Engineer: A tryptophan stands out on a strand at this site on 7,8-dihydroneopterin aldolase from Chitinophagaceae.

The target is: MLSIYLNNVVFWAYHGLYKEEKITGNEFEVNLRVDYNASRPASFQSIHDTINYVALFKIVQHRMEKATPLLEAIALDIATDILSEFAMAERVIISIKKLNPPIPDFKGSVSVSFEMDRNHFNQAS

The starting minibinder, 93 residues long, is: MGNEEIKRRLAKQKRRVRESGYTDLFESVDFVEDFLKKHKGKLSNQEQLATPRELHKKQMAFLRKNRDNPEAVELALDIFADVNKQLQAILKQ

Structure prediction before any mutation:
């Protein structure tokens, strides 16, 4: 089993529950890990032997463009879409970090992390 | 194209700021107006993040300063909604 990562992928987006967040936005950082079974693990001669990280990025990008109150829903949707698109994917681990949230006196970030494997995906379908 | 419409919307928000007397709000409108004047094509990924980040700092400064003035906060959020929409339109060109 192999792993592919998207690391430190940054977006400006308008996710959140508070009106202030939905209007002024925040910076978000996405970290993604996909564990998969390669179709021909001995050679890696074709793009079909591995998961296309450009396709992974586009899934993340398209979902991050849709303003959503809860980061958990974004994480769930991205993990679901990846497992749906790539039959060879066995597990998705995703974190979505909101930088500098509008919390009084708070200097830092908050994040959600979500894990879905093939078994959970099949039960949720 | 959209630049003349963007200019008209920003001019509308400037009139609203002037009529309100909350002159600190000019800073956010002027920021996007100045950015539109200087914008000459597709921005780098860093510029696409840095621009909204800088505008956001200005908007948050106003909201924090005026947190005990509901009239100012409600007006500011309404103005910022349109201003930020115009910035996003510029960034997507």
């Amino acid at each position: 089993m192999l792993s592919i990562y998207l690391n430190n992928v940054v977006f400006w987006a308008y996710h959140g529950l508070y009106k202030e967040e939905k209007i002024t936005g925040n910076e978000f950082e996405v970290n993604l890990r996909v564990d998969y079974n390669a179709s021909r693990p001995a050679s890696f001669q074709s793009i079909h032997d591995t998961i296309n990280y450009v396709a992974l990025f586009k899934i993340v990008q398209h979902r991050m463009e849709k303003a959503t109150p809860l980061l958990e829903a974004i994480a769930l949707d991205i993990a679901t879409d990846i497992l749906s698109e790539f039959a060879m994917a066995e597990r998705v681990i995703i974190s979505i970090k909101k930088l500098n949230p509008p919390i009084p006196d708070f200097k830092g970030s908050v994040s959600v992390s979500f894990e879905m494997d093939r078994n959970h995906f099949n039960q949720a379908s | 194209m959209g630049n003349e419409e963007i200019k008209r919307r920003l001019a509308k928000q400037k009139r609203r700021v002037r009529e309100s007397g909350y002159t600190d709000l000019f800073e956010s409108v002027d920021f996007v107006e100045d950015f539109l004047k200087k914008h000459k094509g597709k921005l780098s990924n860093q510029e696409q993040l840095a621009t909204p980040r800088e505008l956001h700092k200005k908007q948050m400064a106003f909201l924090r300063k005026n947190r005990d003035n509901p009239e100012a906060v409600e007006l500011a959020l309404d103005i910022f909604a349109d201003v930020n929409k115009q910035l996003q339109a510029i960034l997507k060109q």

Analyst: That is target W12, which meets binder helix 3, while helix 4 lies by target Y14 and the helix carrying K19 to T24. Every structure and outcome here is a computer prediction, with nothing measured. Each candidate is compared with the template, the best design so far.

Engineer: Binder H56 touches target W12 and T24 and hydrogen-bonds to the G25 backbone; binder Q88 touches and hydrogen-bonds to target Y14. Is H56T with Q88S bad news for binding?

Analyst: Yes, very bad news in the prediction. No reliable pose emerges. Both shorter side chains may fail to reach their partners, but neither can be blamed alone.

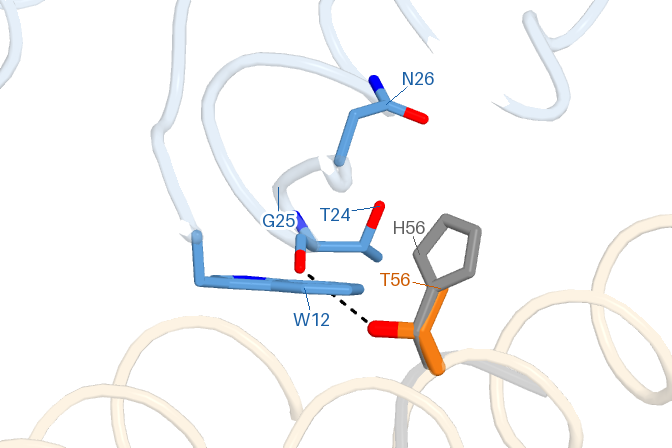
H56T is shown with target W12, T24, G25 and N26, with the old side chain gray, the new one orange and target residues blue. In every panel, a dashed line is a polar contact in that particular model; a bond that most other predictions lack is treated as absent in the text.

Engineer: Next, H56F replaces that histidine beside target W12, and T51V changes a residue with no steady contact. Do they make the association less stable?

Analyst: No, predicted stability is about the same. F56 loses the hydrogen bond but touches target W12, T24, G25 and N100, so broader ring contact may compensate. The template stays.

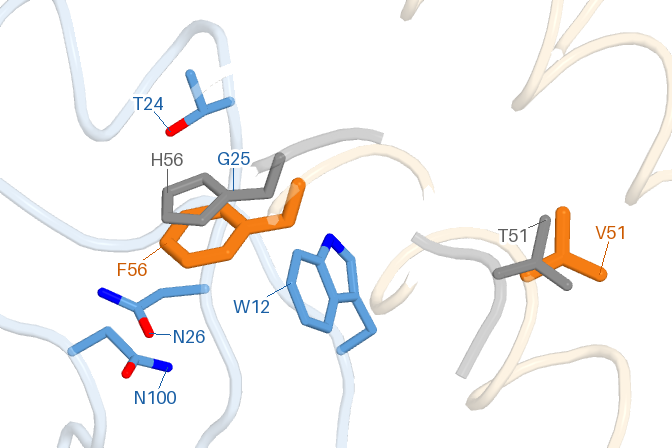
H56F and T51V are shown with target W12, T24, G25, N26 and N100.

Engineer: Binder L49 rests against target V10, F11 and W12. Does L49F undermine what the template does well?

Analyst: Yes, it undermines predicted binding. The pose is too uncertain to read contacts from, though a rigid ring may fit this strand less well than leucine.

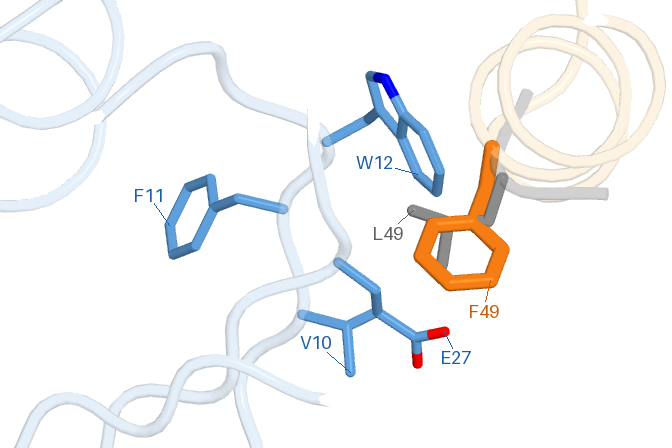
L49F is shown with target V10, F11, W12 and E27.

Engineer: Binder L77 touches target K19 and I23, and binder Q88 bonds to target Y14. Rate L77Y with Q88L: helps, hurts, or neutral?

Analyst: Neutral, as modelled, so neither is kept. Y77 holds those contacts and adds target E20, while L88 leaves Y14 and binder A81 leaves I23. The gains and losses may cancel.

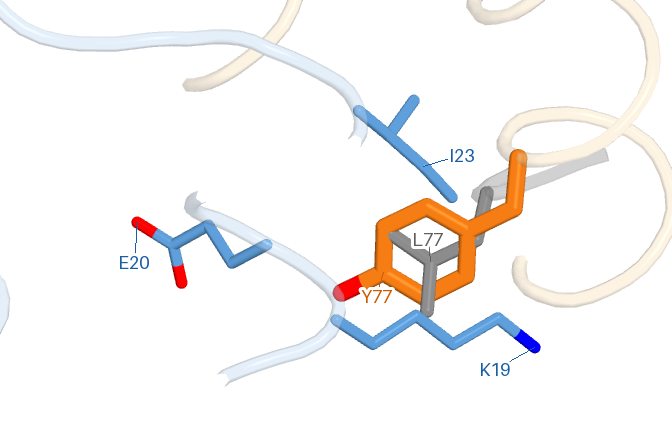
L77Y is shown with target K19, E20 and I23.

Engineer: Binder P52, in helix 3, sits against target W12. Any binding benefit from P52L?

Analyst: Yes, a large predicted benefit, and this becomes the template. L52 still touches W12. Binder M60 gains target P102 and binder L77 gains target E20, while binder R53, A81 and Q88 lose some packing. Proline lacks the backbone amide hydrogen that helices use for bonding, so replacing it plausibly lets helix 3 settle better.

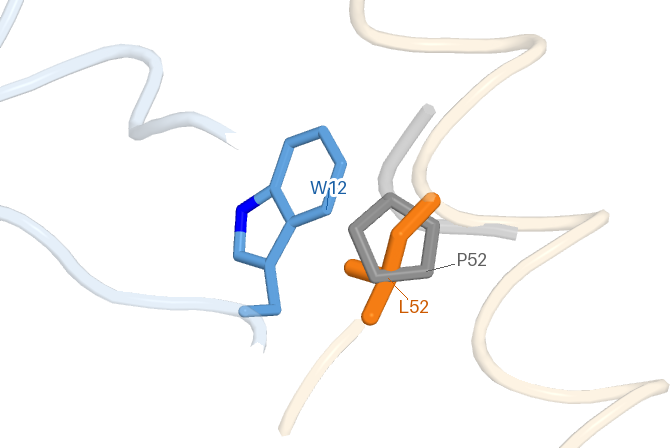
P52L is shown with target W12.

Engineer: Binder M60 now touches P102 in a target loop. May I ask whether M60Y is bad news for binding?

Analyst: Yes, it is predicted to be bad news. Y60 keeps P102 and adds a hydrogen bond to the target P101 backbone, so the contacts don't explain the loss. Perhaps the ring is too bulky beside this loop.

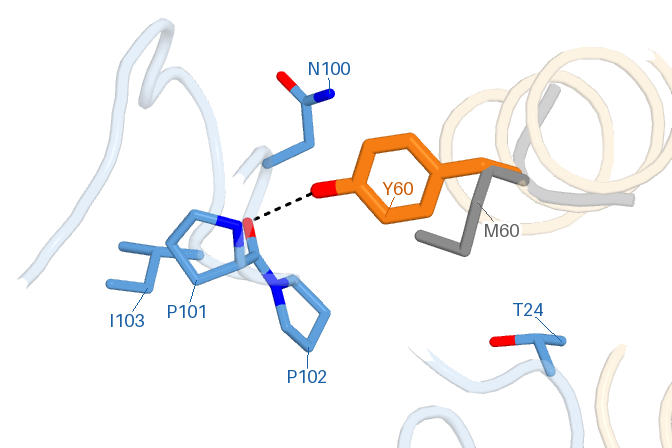
M60Y is shown with target T24, N100, P101, P102 and I103.

Engineer: Binder Q59, in helix 3, only grazes target T24. Does Q59N make the association less stable?

Analyst: Yes, the modelled association becomes less stable. N59 sits against T24 and binder N84 bonds to that residue's backbone, but binder M60 loses target P102. The shorter amide may draw the binder toward T24 at the loop's expense.

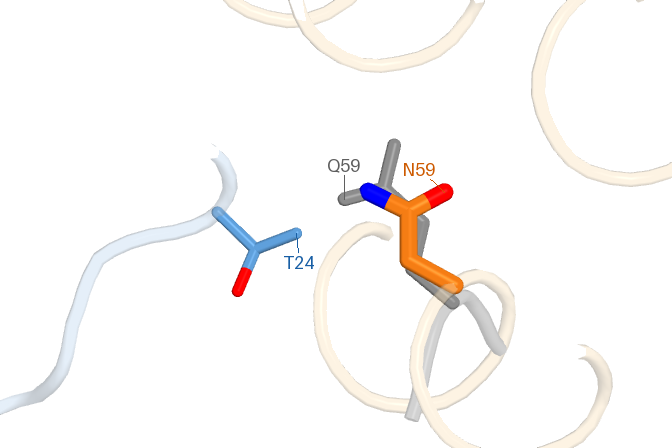
Q59N is shown with target T24.

Engineer: Binder L52 touches target W12, and binder Q88 hydrogen-bonds to target Y14. Does L52Q with Q88R undermine the template?

Analyst: No, it keeps pace in the prediction, though it isn't adopted. Q52 still meets W12, and R88 both bonds to and lies against Y14. Unless arginine masks a loss, this suggests that the earlier gain owes more to removing proline than to adding a hydrophobic side chain.

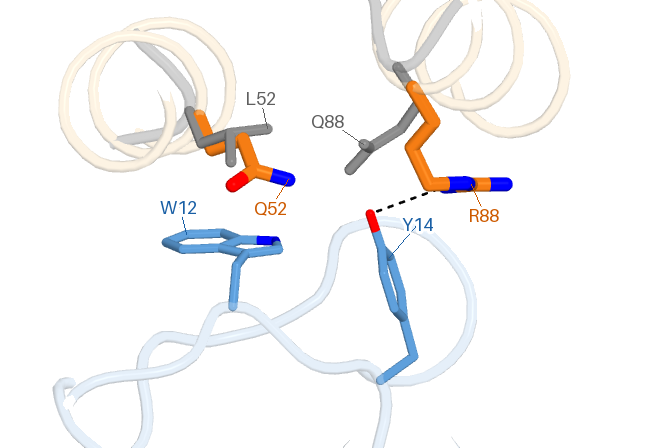
Q88R and L52Q are shown with target W12 and Y14.

Engineer: Binder L63 touches target E20, and binder L77 covers target K19, E20 and I23. How do you rate L63S with L77K?

Analyst: It hurts predicted binding badly. S63 has no steady contact, and binder H56 loses target T24. K77 keeps its neighbours and forms a salt bridge with E20. An exposed charge pair probably cannot repay the lost leucine packing, although the two substitutions aren't separated.

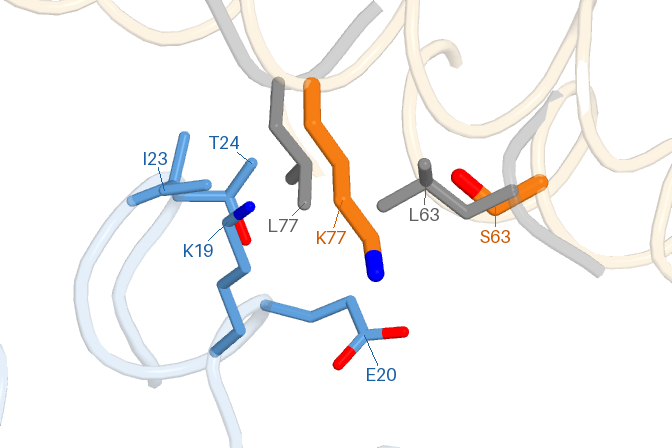
L77K and L63S are shown with target K19, E20, I23 and T24.

Engineer: In helix 3, binder N45 has no steady contact, while M60 touches target P102. Any binding benefit from N45Y with M60Q?

Analyst: Yes, a predicted benefit, and both enter the template. Y45 hydrogen-bonds to the backbone of target V10, Q60 to that of target N100, and binder Q59 settles against target T24. Tyrosine's reach and glutamine's flexible amide may anchor the helix at separate points, but neither earns the credit alone.

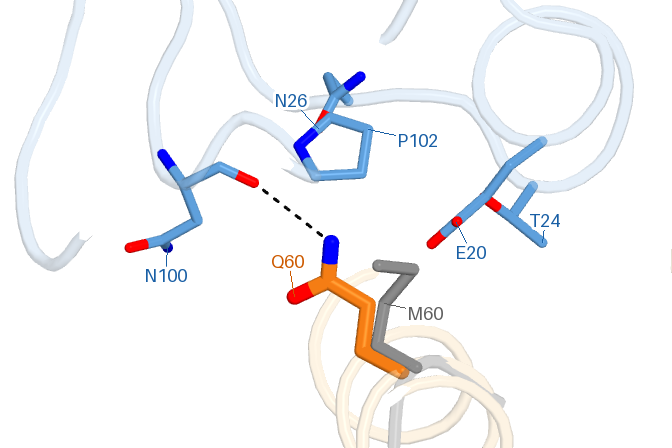
M60Q is shown with target E20, T24, N26, N100 and P102.

Engineer: With binder Q59 on target T24, and binder L77 on target K19, E20 and I23, is Q59V with L77F bad news?

Analyst: Yes, predicted binding is far worse. Both new residues keep those partners. Binder H56 trades T24 for a hydrogen bond to target N26, and binder E74 gains a salt bridge with K19. That hardly explains so large a drop; valine's poor fit in helices or phenylalanine's bulk might contribute.

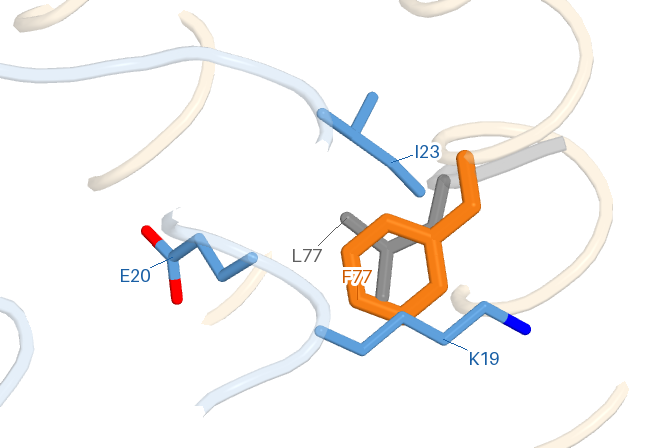
L77F is shown with target K19, E20 and I23.

Engineer: Binder H56 still meets target W12, T24 and G25, and binder L77 lies on the target helix. Does H56Q with L77S make the association less stable?

Analyst: Yes, it is computed to be less stable. Q56 reproduces histidine's contacts, but S77 retains only target I23. The pose shifts, with binder Y45 and L49 leaving target V10 for E27. Serine may be too small to brace helix 4, though Q56 could share the blame.

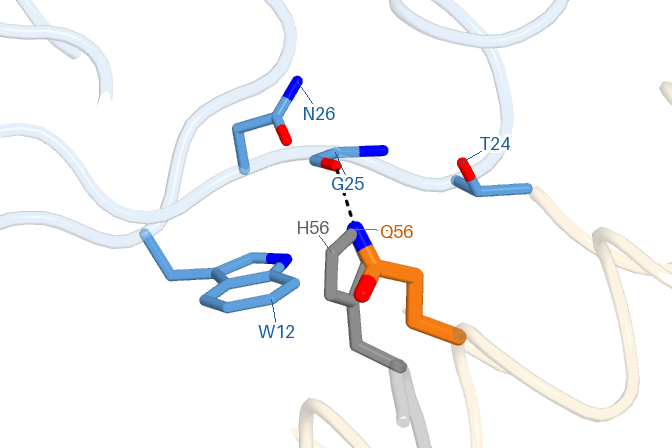
H56Q is shown with target W12, T24, G25 and N26.

Engineer: Binder D30, in helix 2, makes no lasting contact with the target. Does D30N undermine anything?

Analyst: No, predicted binding keeps pace, and the template stays. N30 makes no steady contact either, so this charge is probably too remote to matter.

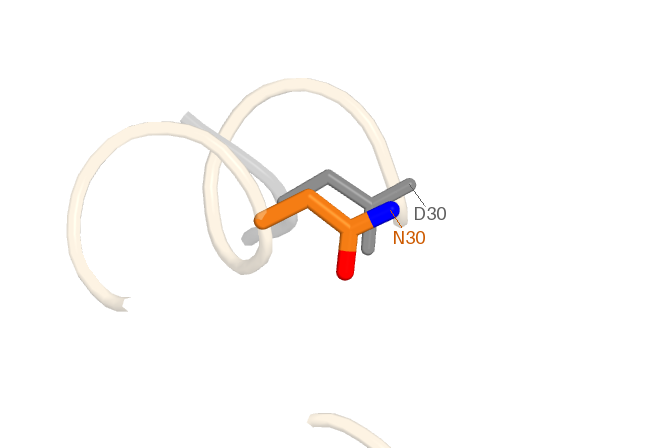
D30N is shown with no target residue close enough to draw.

Engineer: Binder L63 leans on target E20, and binder Q88 bonds to target Y14. Rate L63K with Q88G: helps, hurts, or neutral?

Analyst: It hurts, by prediction. K63 adds a salt bridge to E20, but G88 loses Y14, binder N84 loses its bond to target I23, and binder Y45 moves its backbone bond from target V10 to W12. Glycine may loosen helix 4, or lysine may replace leucine poorly.

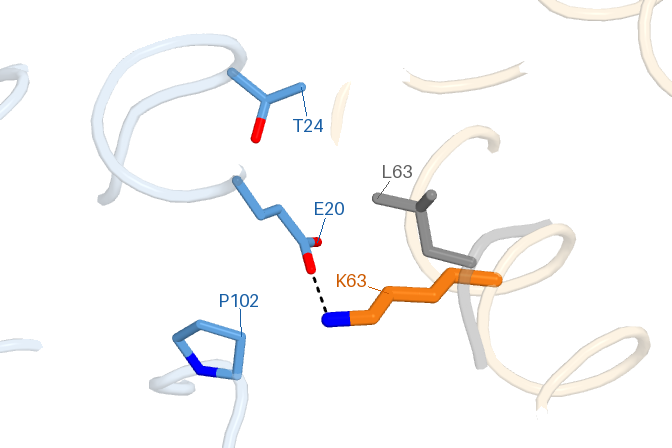
L63K is shown with target E20, T24 and P102.

Engineer: Binder L49 touches target V10 and W12, and binder N84 hydrogen-bonds to the target I23 backbone. Any binding benefit from L49F with N84L?

Analyst: None. The pair is a large predicted liability. F49 adds target F11 and E27, while L84 touches target T24 and loses the backbone bond. The added contact apparently cannot offset a poorer fit or the missing bond.

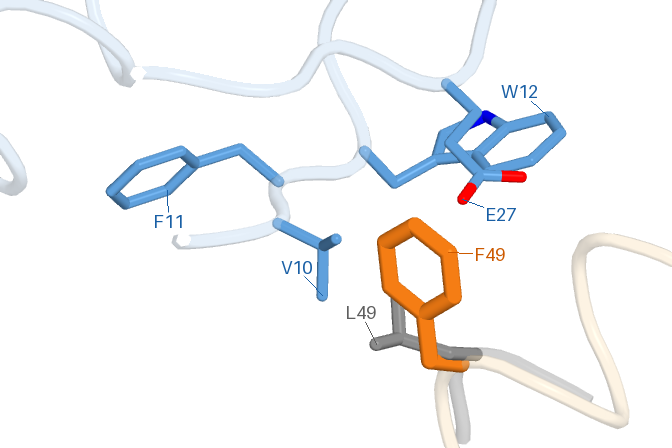
L49F is shown with target V10, F11, W12 and E27.

Engineer: Binder R67, in a loop, forms a salt bridge with target D105. Is R67Q bad news for binding?

Analyst: No, neither good nor bad in the prediction, and it isn't kept. Q67 has no steady contact. A bridge between loops may be worth little when water competes for both charges.

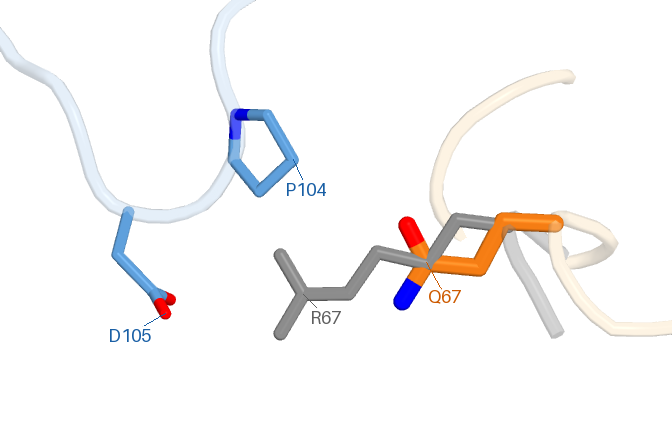
R67Q is shown with target P104 and D105.

Engineer: Take N84L alone, replacing the helix 4 asparagine bonded to the target I23 backbone. Does the association become less stable?

Analyst: Yes, far less stable as modelled. L84 touches target Y14 and T24, and binder F80 gains T24, but leucine's side chain cannot hydrogen-bond. This substitution suffices for a large loss without L49F, probably because it leaves the target backbone without its polar partner.

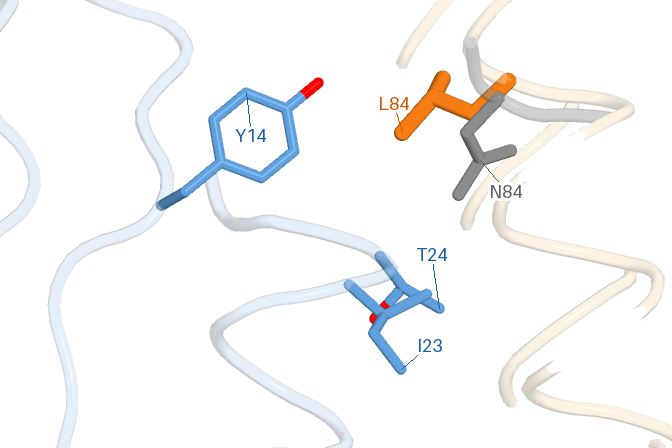
N84L is shown with target Y14, I23 and T24.

Engineer: Which candidate is best overall?

Analyst: The one carrying P52L, N45Y and M60Q. It is predicted to bind far better than the start, with a confidently modelled interface.

Its sequence is: MGNEEIKRRLAKQKRRVRESGYTDLFESVDFVEDFLKKHKGKLSYQEQLATLRELHKKQQAFLRKNRDNPEAVELALDIFADVNKQLQAILKQ

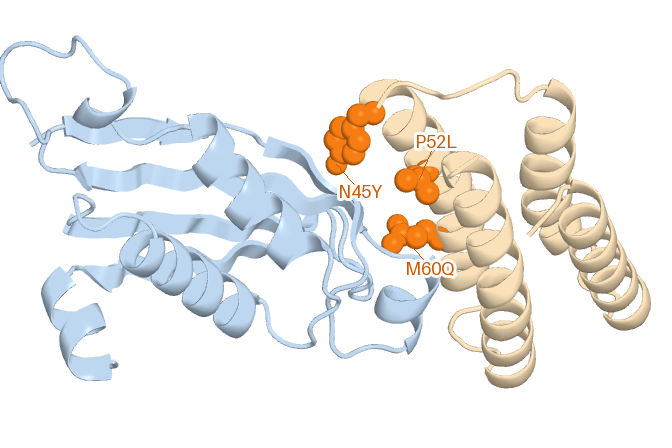
The whole final complex is shown with the target pale blue, the binder pale orange and the side chains that differ from the start as orange spheres.

Engineer: What does this target want from a binder?

Analyst: The predictions favor a regular helix across target W12, with leucine at binder position 49, leucine or perhaps glutamine in place of proline at 52, and histidine or a similar ring at 56. They favor polar side chains that reach the target backbone, most clearly binder N84, along with Y45 and Q60 as a pair. Against the target helix they favor binder Q59, L63 and L77, although the evidence for those leucines comes from paired substitutions, and tyrosine appears tolerated at 77. Binder R53 keeps a salt bridge with target E27, but its worth is untested, while binder positions 30, 51, 67 and, within limits, 88 look permissive.

On the binder, the predictions argue against aromatic rings at 49 or 60, shortening 59, trading the leucines at 63 and 77 for serine or lysine, and giving up the backbone hydrogen bond at 84 for more hydrophobic contact.